Designing a minibinder against a YpoC family protein from Bacillales

The target is a YpoC family protein from Bacillales, possibly one domain of it, with the sequence MIAVNKQLISQIAVDDWYAKWDKLSSQIHEAHATRNGQAGQFMLEGIAHFIDFLCKASEIERYDAQQSYELLPLNSGERLAFVQGNPAQYASYRQLDELYKETKKRCARLRI
The binder is a 65-residue minibinder that starts as SLEEIVERIEKKLSPEDAKIIRKQIDDKGMSLSSTLKLLAMLSSISEVTHEDIDELYEKLMKRFQ

Structure prediction before any mutation:
């Protein structure tokens, strides 16, 4: 299991990271509601931003789907694989949003 | 309820798809990956609303919490 660096998941760091997702998720929700075809591109940005935070906080250069990470919530490997394979689907947006929310909560618990 | 949302969605599907969906949802041993694939397939159907997906997602994903 790859450990998290707890000094890299401060409330400020996590809040700054999550704020970008708040903006992206609003854009993804709007893209689905208006069927403008943009949801997939915003989802790819959101997935990259999620993985970048994982790599930074775990002090690794590259995400490995076969690896276990202290930072990530339950079933994260299957869930990330699903959203990476289906970025334009509404269900993938729901799943990614849950991954963000659960990871934020997990950071709060790991800080203590 | 799960039964109410499944019935609402089934009316929007072909008879073949409705039968497949009902069988999968009734399967208590359905894996997370299969559940996510089911939700993605339903998300691609224009008659199925995001509200339908939200409700179904919440009911099905409780199995994995």
């Amino acid at each position: 299991m790859i450990a998290v660096n707890k000094q890299l998941i401060s409330q400020i760091a996590v809040d700054d990271w999550y704020a970008k997702w708040d903006k992206l998720s609003s854009q993804i929700h709007e893209a689905h509601a208006t069927r403008n075809g943009q949801a997939g591109q915003f989802m790819l940005e959101g997935i990259a931003h999620f993985i970048d935070f994982l790599c930074k906080a775990s002090e690794i250069e590259r995400y490995d789907a076969q690896q276990s990470y202290e930072l990530l919530p339950l079933n994260s490997g299957e869930r990330l694989a699903f959203v990476q394979g289906n970025p334009a689907q509404y269900a993938s947006y729901r799943q990614l949003d849950e991954l963000y929310k659960e990871t934020k909560k997990r950071c709060a618990r790991l800080r203590i | 309820s799960l039964e109410e949302i499944v019935e609402r969605i089934e009316k929007k599907l072909s008879p073949e798809d409705a039968k497949i969906i009902r069988k999968q949802i009734d399967d208590k041993g359905m894996s997370l990956s299969s559940t996510l694939k089911l939700l993605a397939m339903l998300s691609s159907i224009s008659e199925v609303t995001h509200e339908d997906i939200d409700e179904l997602y919440e009911k099905l994903m409780k199995r994995f919490q």
Everything below, structures and outcomes alike, is computed by a structure prediction model, and none of it has been tested at the bench.

The first step makes two edits to the binder, Ala40Pro in helix 3 and Ile53Thr in helix 4. Ala40 rests against the target's Phe82, and Ile53 lies against its Tyr90. The pair is predicted to be strongly damaging, so the starting design remains the baseline. The model no longer settles on a reliable placement, leaving no new contacts to read. Proline tends to disrupt a helix, which probably contributes, though the edits are not separated.

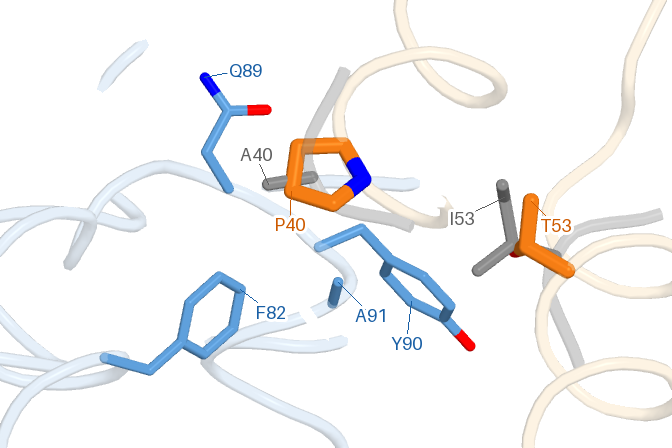
Close-up of Ala40Pro and Ile53Thr near target residues Phe82, Gln89, Tyr90 and Ala91, with the old side chains gray, the new ones orange and the target blue. These views use one predicted model apiece and draw its polar contacts as dashes; the discussion ignores those that don't recur across predictions.

Next come Ser33Gly and Leu39Ile, both in helix 3. Ser33 hydrogen-bonds to the target's Glu78, while Leu39 only grazes Ala91. This version comes out behind in the prediction, and the baseline stands. Its docking is uncertain. Glycine has no side chain to offer Glu78, a plausible part of the loss.

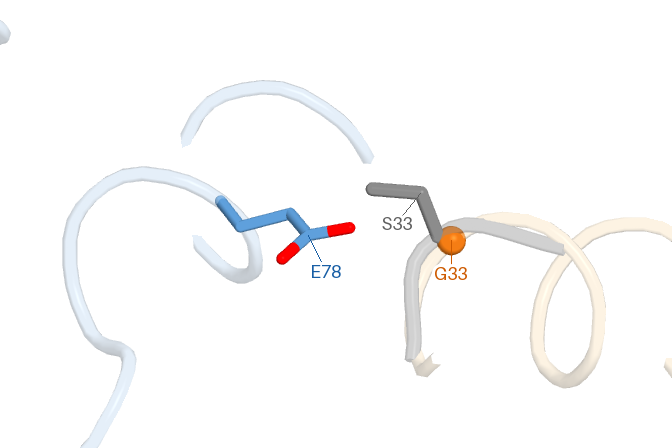
Close-up of Ser33Gly beside target residue Glu78.

Three edits follow: Leu32Phe and Leu36Phe in helix 3, and Glu58Ala in helix 4. Leu32 covers the target's Asn75 and Glu78, Leu36 sits on Phe82, and Glu58 forms a salt bridge with Arg94. Together they are computed to be highly unfavorable, and the baseline is kept. No dependable pose emerges. Alanine cannot replace the negative charge facing Arg94, which may matter here alongside the two bulkier rings.

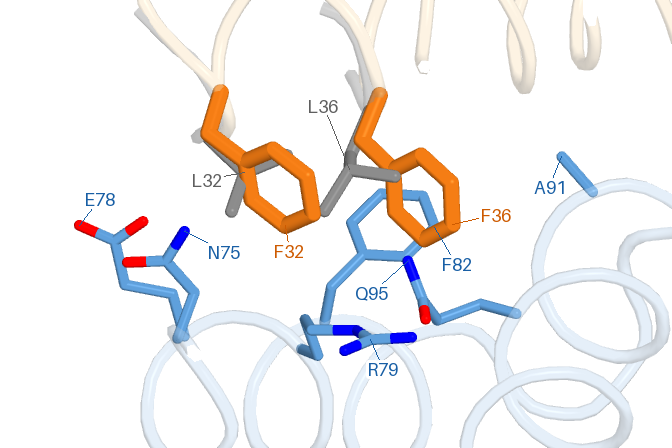
Close-up of Leu36Phe and Leu32Phe, with target residues Asn75, Glu78, Arg79, Phe82, Ala91 and Gln95.

The following step pairs Leu32Tyr with Leu36Phe, placing aromatic rings where two leucines touch Asn75, Glu78 and Phe82 of the target. The variant is predicted to bind much more weakly, so nothing is carried forward. The model gives no trustworthy arrangement for either ring. Their extra size may be hard to accommodate, but this pair cannot say which one does the harm.

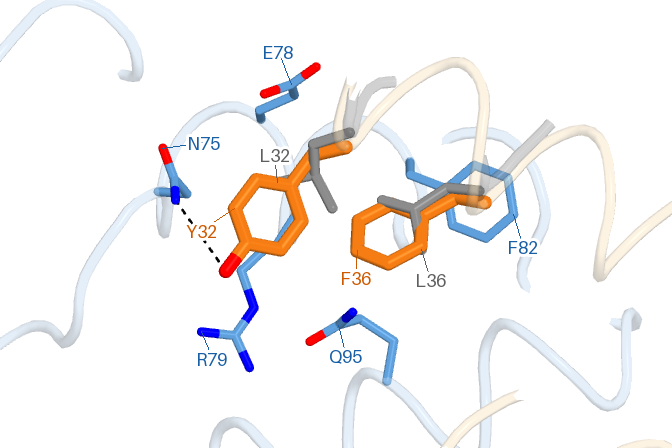
Close-up of Leu32Tyr and Leu36Phe, with target residues Asn75, Glu78, Arg79, Phe82 and Gln95.

Leu36Phe is now combined with Lys37Gln, its neighbor in helix 3. Leu36 packs against the target's Phe82, and Lys37 lies only at the edge of that same residue. The combination is predicted to be damaging, and the baseline does not change. The binding pose is again unreliable. A bulkier side chain at position 36 is one possible cause, though the loss of the lysine's charge cannot be excluded.

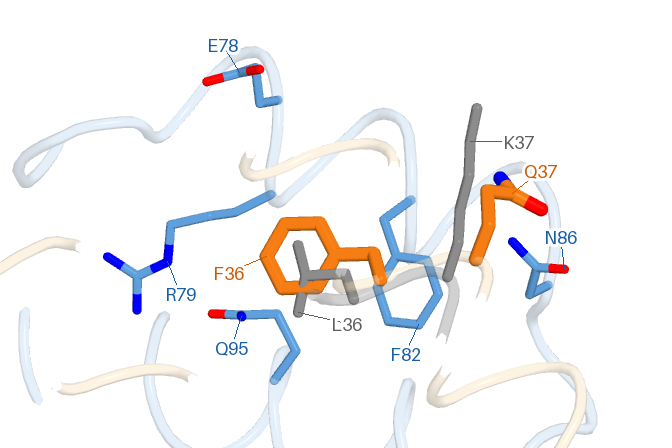
Close-up of Leu36Phe and Lys37Gln, with target residues Glu78, Arg79, Phe82, Asn86 and Gln95.

Ser44His in helix 3 and His50Phe in helix 4 are tried together. Ser44 is just within reach of the target's Gln89, and His50 packs on His32 and Tyr90. The result is computed to be unfavorable, and the baseline holds. Here the pose is readable: His44 hydrogen-bonds to Gln89, and Phe50 keeps Tyr90 but trades His32 for His29. Elsewhere, Leu32 loses Asn75 and Asp54 no longer packs on Arg94. Those losses may outweigh the new bond.

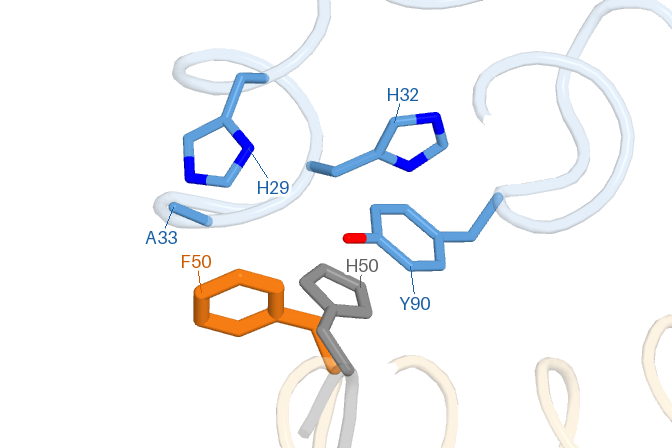
Close-up of His50Phe, with target residues His29, His32, Ala33 and Tyr90.

The next edits are Leu36Phe and Ser46Asp, the latter in the loop between helices 3 and 4. Leu36 contacts the target's Phe82, whereas Ser46 sits at the margin, near Arg35. The pair falls far behind in the prediction, and the baseline remains. The model is unsure where the binder sits. An acidic residue near Arg35 might look attractive on charge alone, but any such benefit does not rescue this combination.

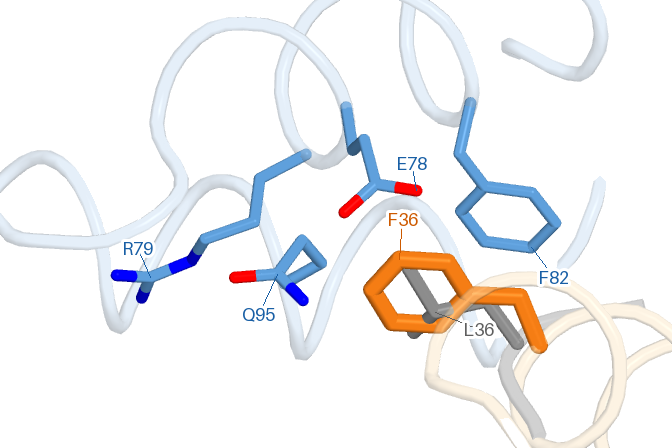
Close-up of Leu36Phe, with target residues Glu78, Arg79, Phe82 and Gln95.

Three conservative edits come next: Leu32Val, Leu36Ile and Ile53Val. The original side chains cover Asn75 and Glu78, Phe82, and Tyr90 of the target, respectively. The set is predicted to be severely damaging and is set aside. No confident contacts survive to be compared. Valine is smaller than either residue it replaces, so lost packing is a reasonable suspicion, but the share of each edit is unknown.

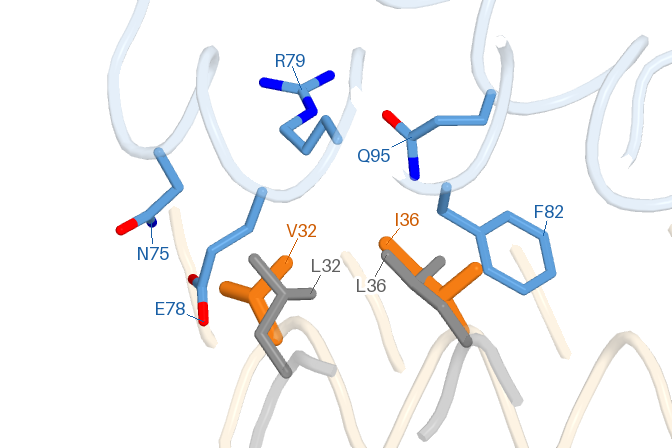
Close-up of Leu32Val and Leu36Ile, with target residues Asn75, Glu78, Arg79, Phe82 and Gln95.

Leu32Arg, Asp54Gly and Phe64Leu are then made together. Leu32 packs on the target's Asn75 and Glu78. Asp54, in helix 4, hydrogen-bonds to Tyr90 and pairs its charge with Arg94, and Phe64 is marginal, near Leu74 and Asn75. The triple edit is predicted to bind far more weakly, so the baseline stays. Its pose is not dependable. Glycine removes the acidic group that answers Arg94, a likely contributor.

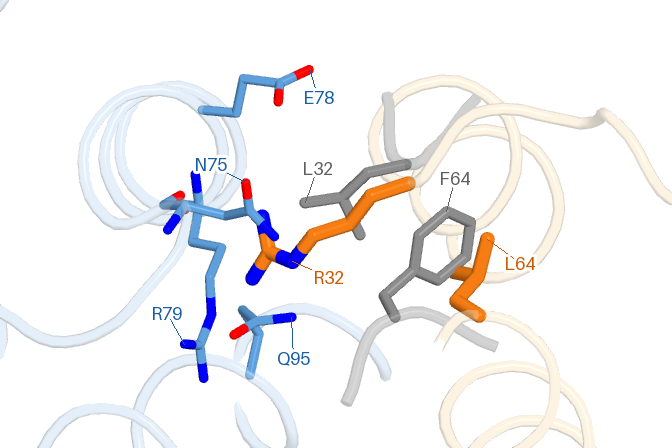
Close-up of Leu32Arg and Phe64Leu, laid onto the earlier design's pose, with target residues Asn75, Glu78, Arg79 and Gln95.

Now Ser46Pro in the loop is joined by Tyr57Phe in helix 4. Ser46 barely reaches the target's Arg35. Tyr57 packs on Arg94 and Glu98 and hydrogen-bonds to Gln95 and Glu98. The pair is predicted to be strongly advantageous and becomes the baseline. Phe57 gives up the hydrogen bonds but packs on Arg94, Gln95 and Glu98, while Gln65 gains hydrogen bonds to Glu98 and Glu102. Ser33 and Glu58 lose their polar contacts. The contacts alone do not show which edit helps.

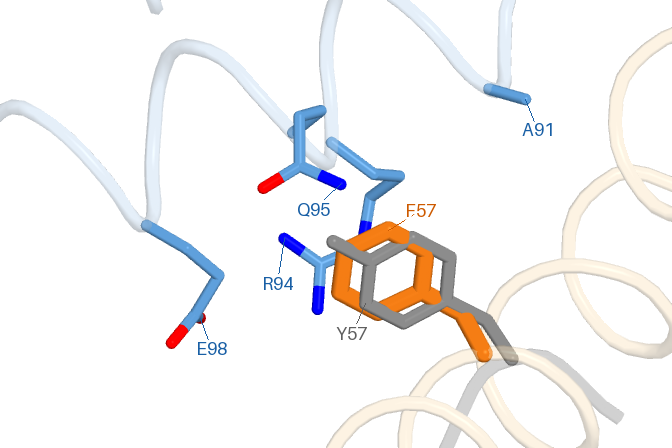
Close-up of Tyr57Phe, with target residues Ala91, Arg94, Gln95 and Glu98.

On this baseline, Leu36Glu, Ala40Leu and Gln65Tyr are introduced. Leu36 and Ala40 both touch the target's Phe82, and Gln65, near the binder's C-terminus, holds Glu98 and Glu102. The trio is computed to be very unfavorable, and the baseline is retained. Contacts are actually plentiful: Glu36 bonds to Gln95, Leu40 spreads over Phe82, Asn86 and Gln89, and Tyr65 reaches Arg79 and Gln95. However, Glu36 also sits close to Glu78, and repulsion between like charges may be part of the cost.

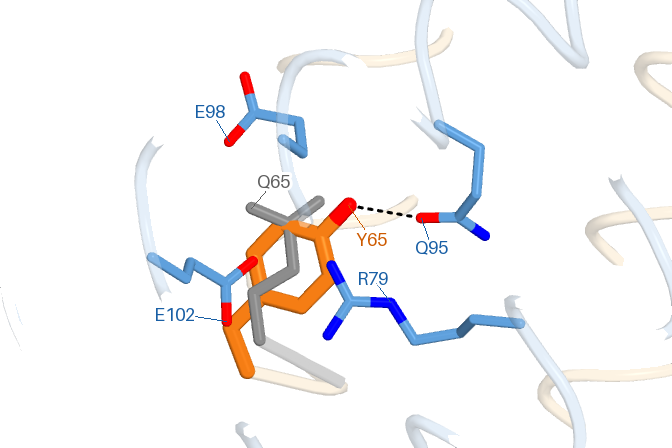
Close-up of Gln65Tyr, with target residues Arg79, Gln95, Glu98 and Glu102.

Leu36Gln and Glu58Asp are the next two edits. Leu36 packs on the target's Phe82, while Glu58 has no lasting partner in the present baseline. This version comes out ahead in the prediction and is carried forward. Gln36 keeps Phe82 and adds a hydrogen bond to Gln95. Asp58 forms a salt bridge with Arg94, despite lying near the like-charged Glu98. A neutral polar side chain at position 36 probably suits Gln95 without bringing a charge toward Glu78.

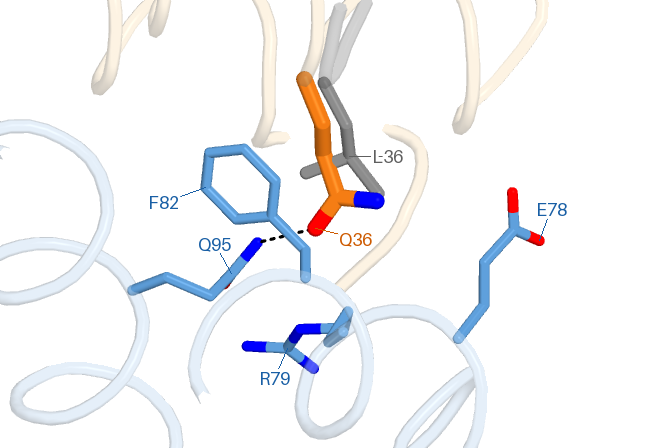
Close-up of Leu36Gln, with target residues Glu78, Arg79, Phe82 and Gln95.

The step after that makes Ser1Gly at the N-terminus and Ser33Asn in helix 3. Ser1 touches nothing on the target, and Ser33 now meets Glu78 through its backbone. The pair is predicted to be tolerated, with essentially no change, so the baseline stays as it is. Asn33 keeps the same backbone hydrogen bond, which may explain why the swap matters so little.

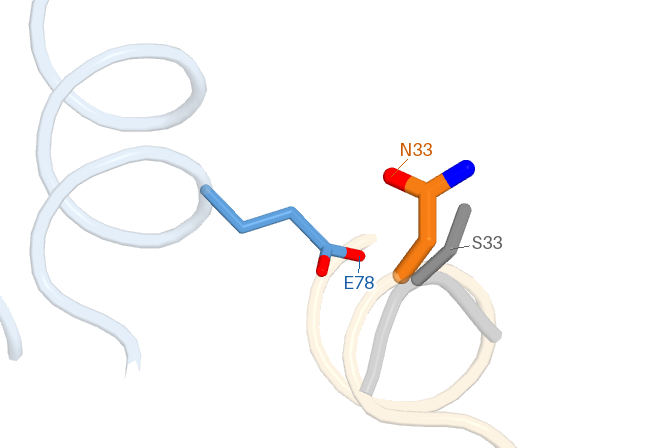
Close-up of Ser33Asn beside target residue Glu78.

Leu32Phe returns, this time with Met61Asn in helix 4. Leu32 covers the target's Asn75, Glu78 and Arg79, and Met61 only brushes Gln95. The pair is predicted to be heavily damaging, and the baseline is unchanged. Phe32 still packs on Asn75 and Arg79 but leaves Glu78, and hydrogen bonds from Ser33, Phe64 and Gln65 to the target disappear. The larger ring may fit poorly here, although Met61Asn could share the blame.

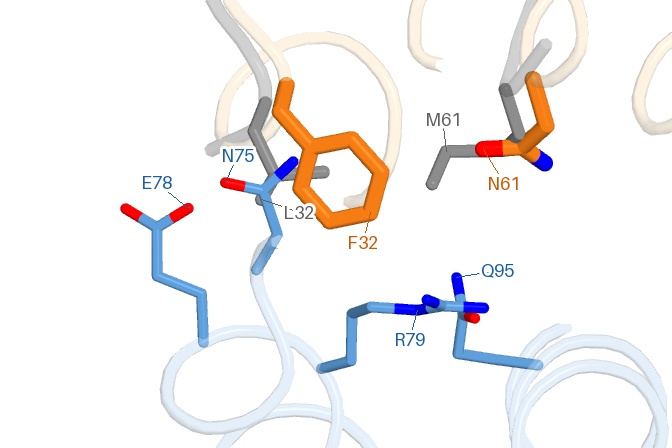
Close-up of Leu32Phe and Met61Asn, with target residues Asn75, Glu78, Arg79 and Gln95.

Three edits are then combined: Ile21Thr in helix 2, and Ala40Gly and Ser44Asp in helix 3. Ala40 packs on the target's Phe82, while Ile21 and Ser44 have no steady contact with it. The set is predicted to be advantageous and becomes the baseline. Gly40 exchanges the Phe82 contact for a backbone hydrogen bond to Gln89, and Asp44 both bonds to and packs on Gln89. The added polar contact at Gln89 is a likely help, though no single edit can claim the gain.

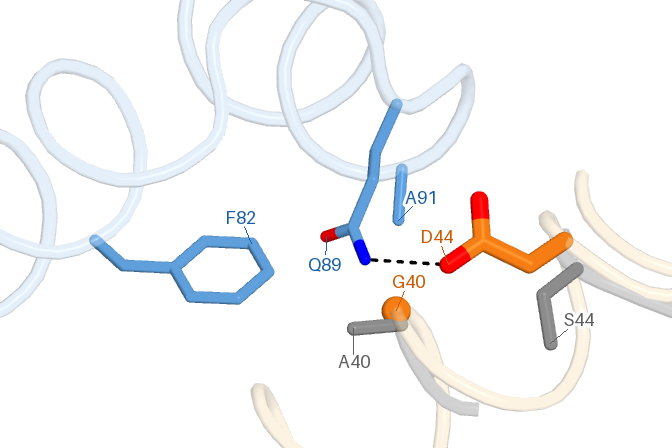
Close-up of Ala40Gly and Ser44Asp, with target residues Phe82, Gln89 and Ala91.

Leu32Met, Leu39Ala and Phe57Tyr follow. Leu32 spans the target's Asn75, Glu78 and Arg79, Leu39 skims Ala91, and Phe57 packs on Arg94, Gln95 and Glu98. The trio drops far behind in the prediction, leaving the baseline in place. Met32 retains its predecessor's contacts, and Tyr57 gains a hydrogen bond to Gln95 but loses Glu98. Ser33, Ser43 and Phe64 each lose a hydrogen bond to the target, which fits a weakened interface without identifying the responsible edit.

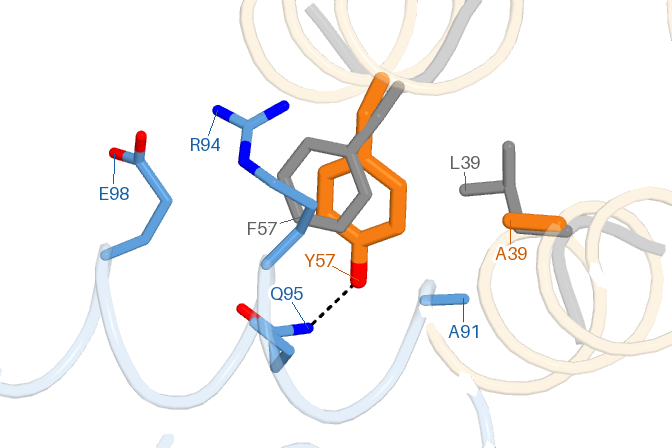
Close-up of Phe57Tyr and Leu39Ala, with target residues Ala91, Arg94, Gln95 and Glu98.

The next step makes Leu39Asn, Ser43His and Asp54Gly. Leu39 is peripheral, Ser43 packs on the target's Tyr90 and Ala91 and bonds to the Ala91 backbone, and Asp54 engages Tyr90 and Arg94. Together they are predicted to be very damaging, and the baseline is kept. The model finds no firm pose. Losing the negative charge opposite Arg94 is a probable factor, with the other two edits unresolved.

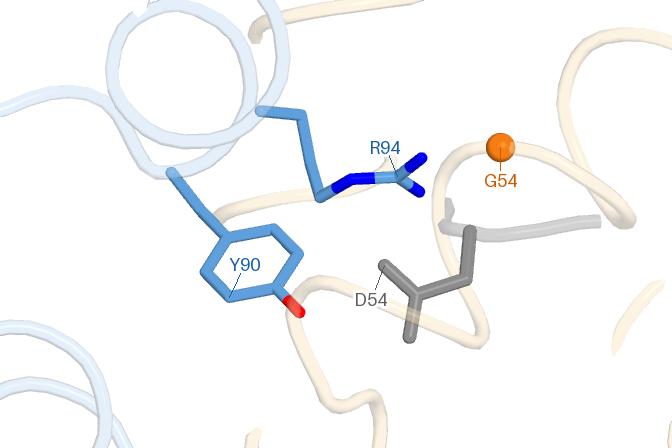
Close-up of Asp54Gly, laid onto the earlier design's pose, with target residues Tyr90 and Arg94.

Leu32Val is paired with Asp54His. Leu32 packs on the target's Asn75, Glu78 and Arg79, and Asp54 binds Tyr90 and Arg94. The double edit is predicted to bind more weakly, so the baseline persists. Val32 no longer reaches Arg79, and His54 keeps a hydrogen bond to Arg94 but loses Tyr90 and the salt bridge. Histidine lacks aspartate's negative charge, which probably makes it a poorer partner for Arg94.

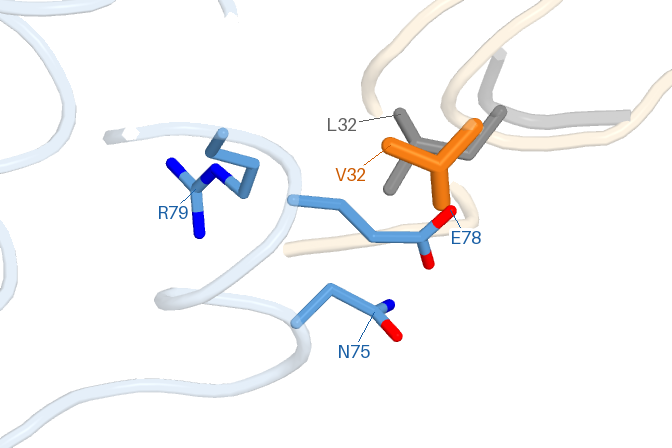
Close-up of Leu32Val, with target residues Asn75, Glu78 and Arg79.

Leu32Val also appears with Ser43Ala and Gln65Lys. Leu32 has the same three target partners, Ser43 contacts Tyr90 and Ala91, and Gln65 holds Glu98 and Glu102. The set is computed to be unfavorable, and the baseline stands. Lys65 does form a salt bridge with Glu98, but Val32 loses Arg79 and Ala43 barely meets Tyr90 and Ala91. Alanine has no hydroxyl to bond with the target, so one new charge pair may not cover the losses.

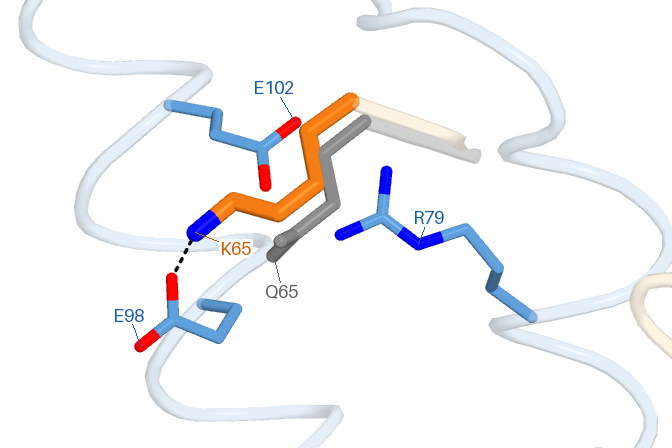
Close-up of Gln65Lys, with target residues Arg79, Glu98 and Glu102.

The overall best is therefore the design that gained Ile21Thr, Ala40Gly and Ser44Asp, on top of Ser46Pro, Tyr57Phe, Leu36Gln and Glu58Asp. It is predicted to be far better than the start, with a confident interface, and its sequence is SLEEIVERIEKKLSPEDAKITRKQIDDKGMSLSSTQKLLGMLSDIPEVTHEDIDELFDKLMKRFQ

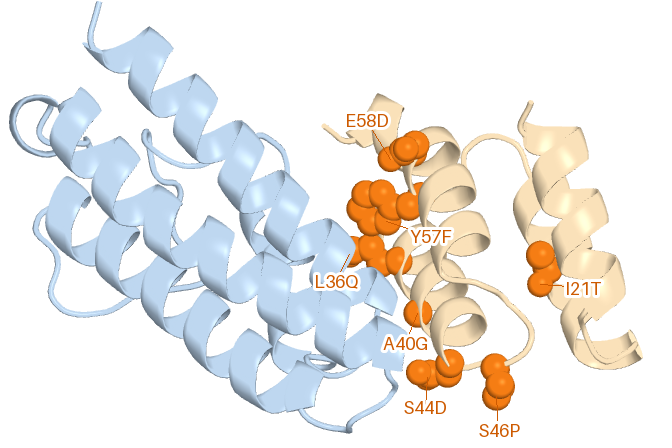
The whole final complex, with the target pale blue, the binder pale orange, and the side chains that differ from the start shown as orange spheres.

What this target wants, as far as the predictions go, is a binder whose helices 3 and 4 carry the interface. Position 32 favors leucine over Asn75, Glu78 and Arg79; every replacement tried there came in a losing set, though never alone. Position 36 favors neutral, polar glutamine, which serves both Phe82 and Gln95; phenylalanine, isoleucine and glutamate all sat in losing combinations. Position 40 seems to want something small, with glycine in a winning set and proline and leucine in losing ones. Serine at 43 and aspartate at 44 suit Ala91 and Gln89. In helix 4, aspartate at 54 looks valuable for Tyr90 and Arg94, since glycine and histidine both accompanied losses. Phenylalanine at 57 is favored over tyrosine, and an acidic residue at 58 can pair with Arg94. Glutamine at 65 serves Glu98 and Glu102 better than tyrosine or lysine did in their sets. The predictions advise against bulky rings at 32 and 36, acidic groups near Glu78, and the loss of negative charge opposite Arg94. Because the edits were always grouped, each of these preferences is a lead to test singly.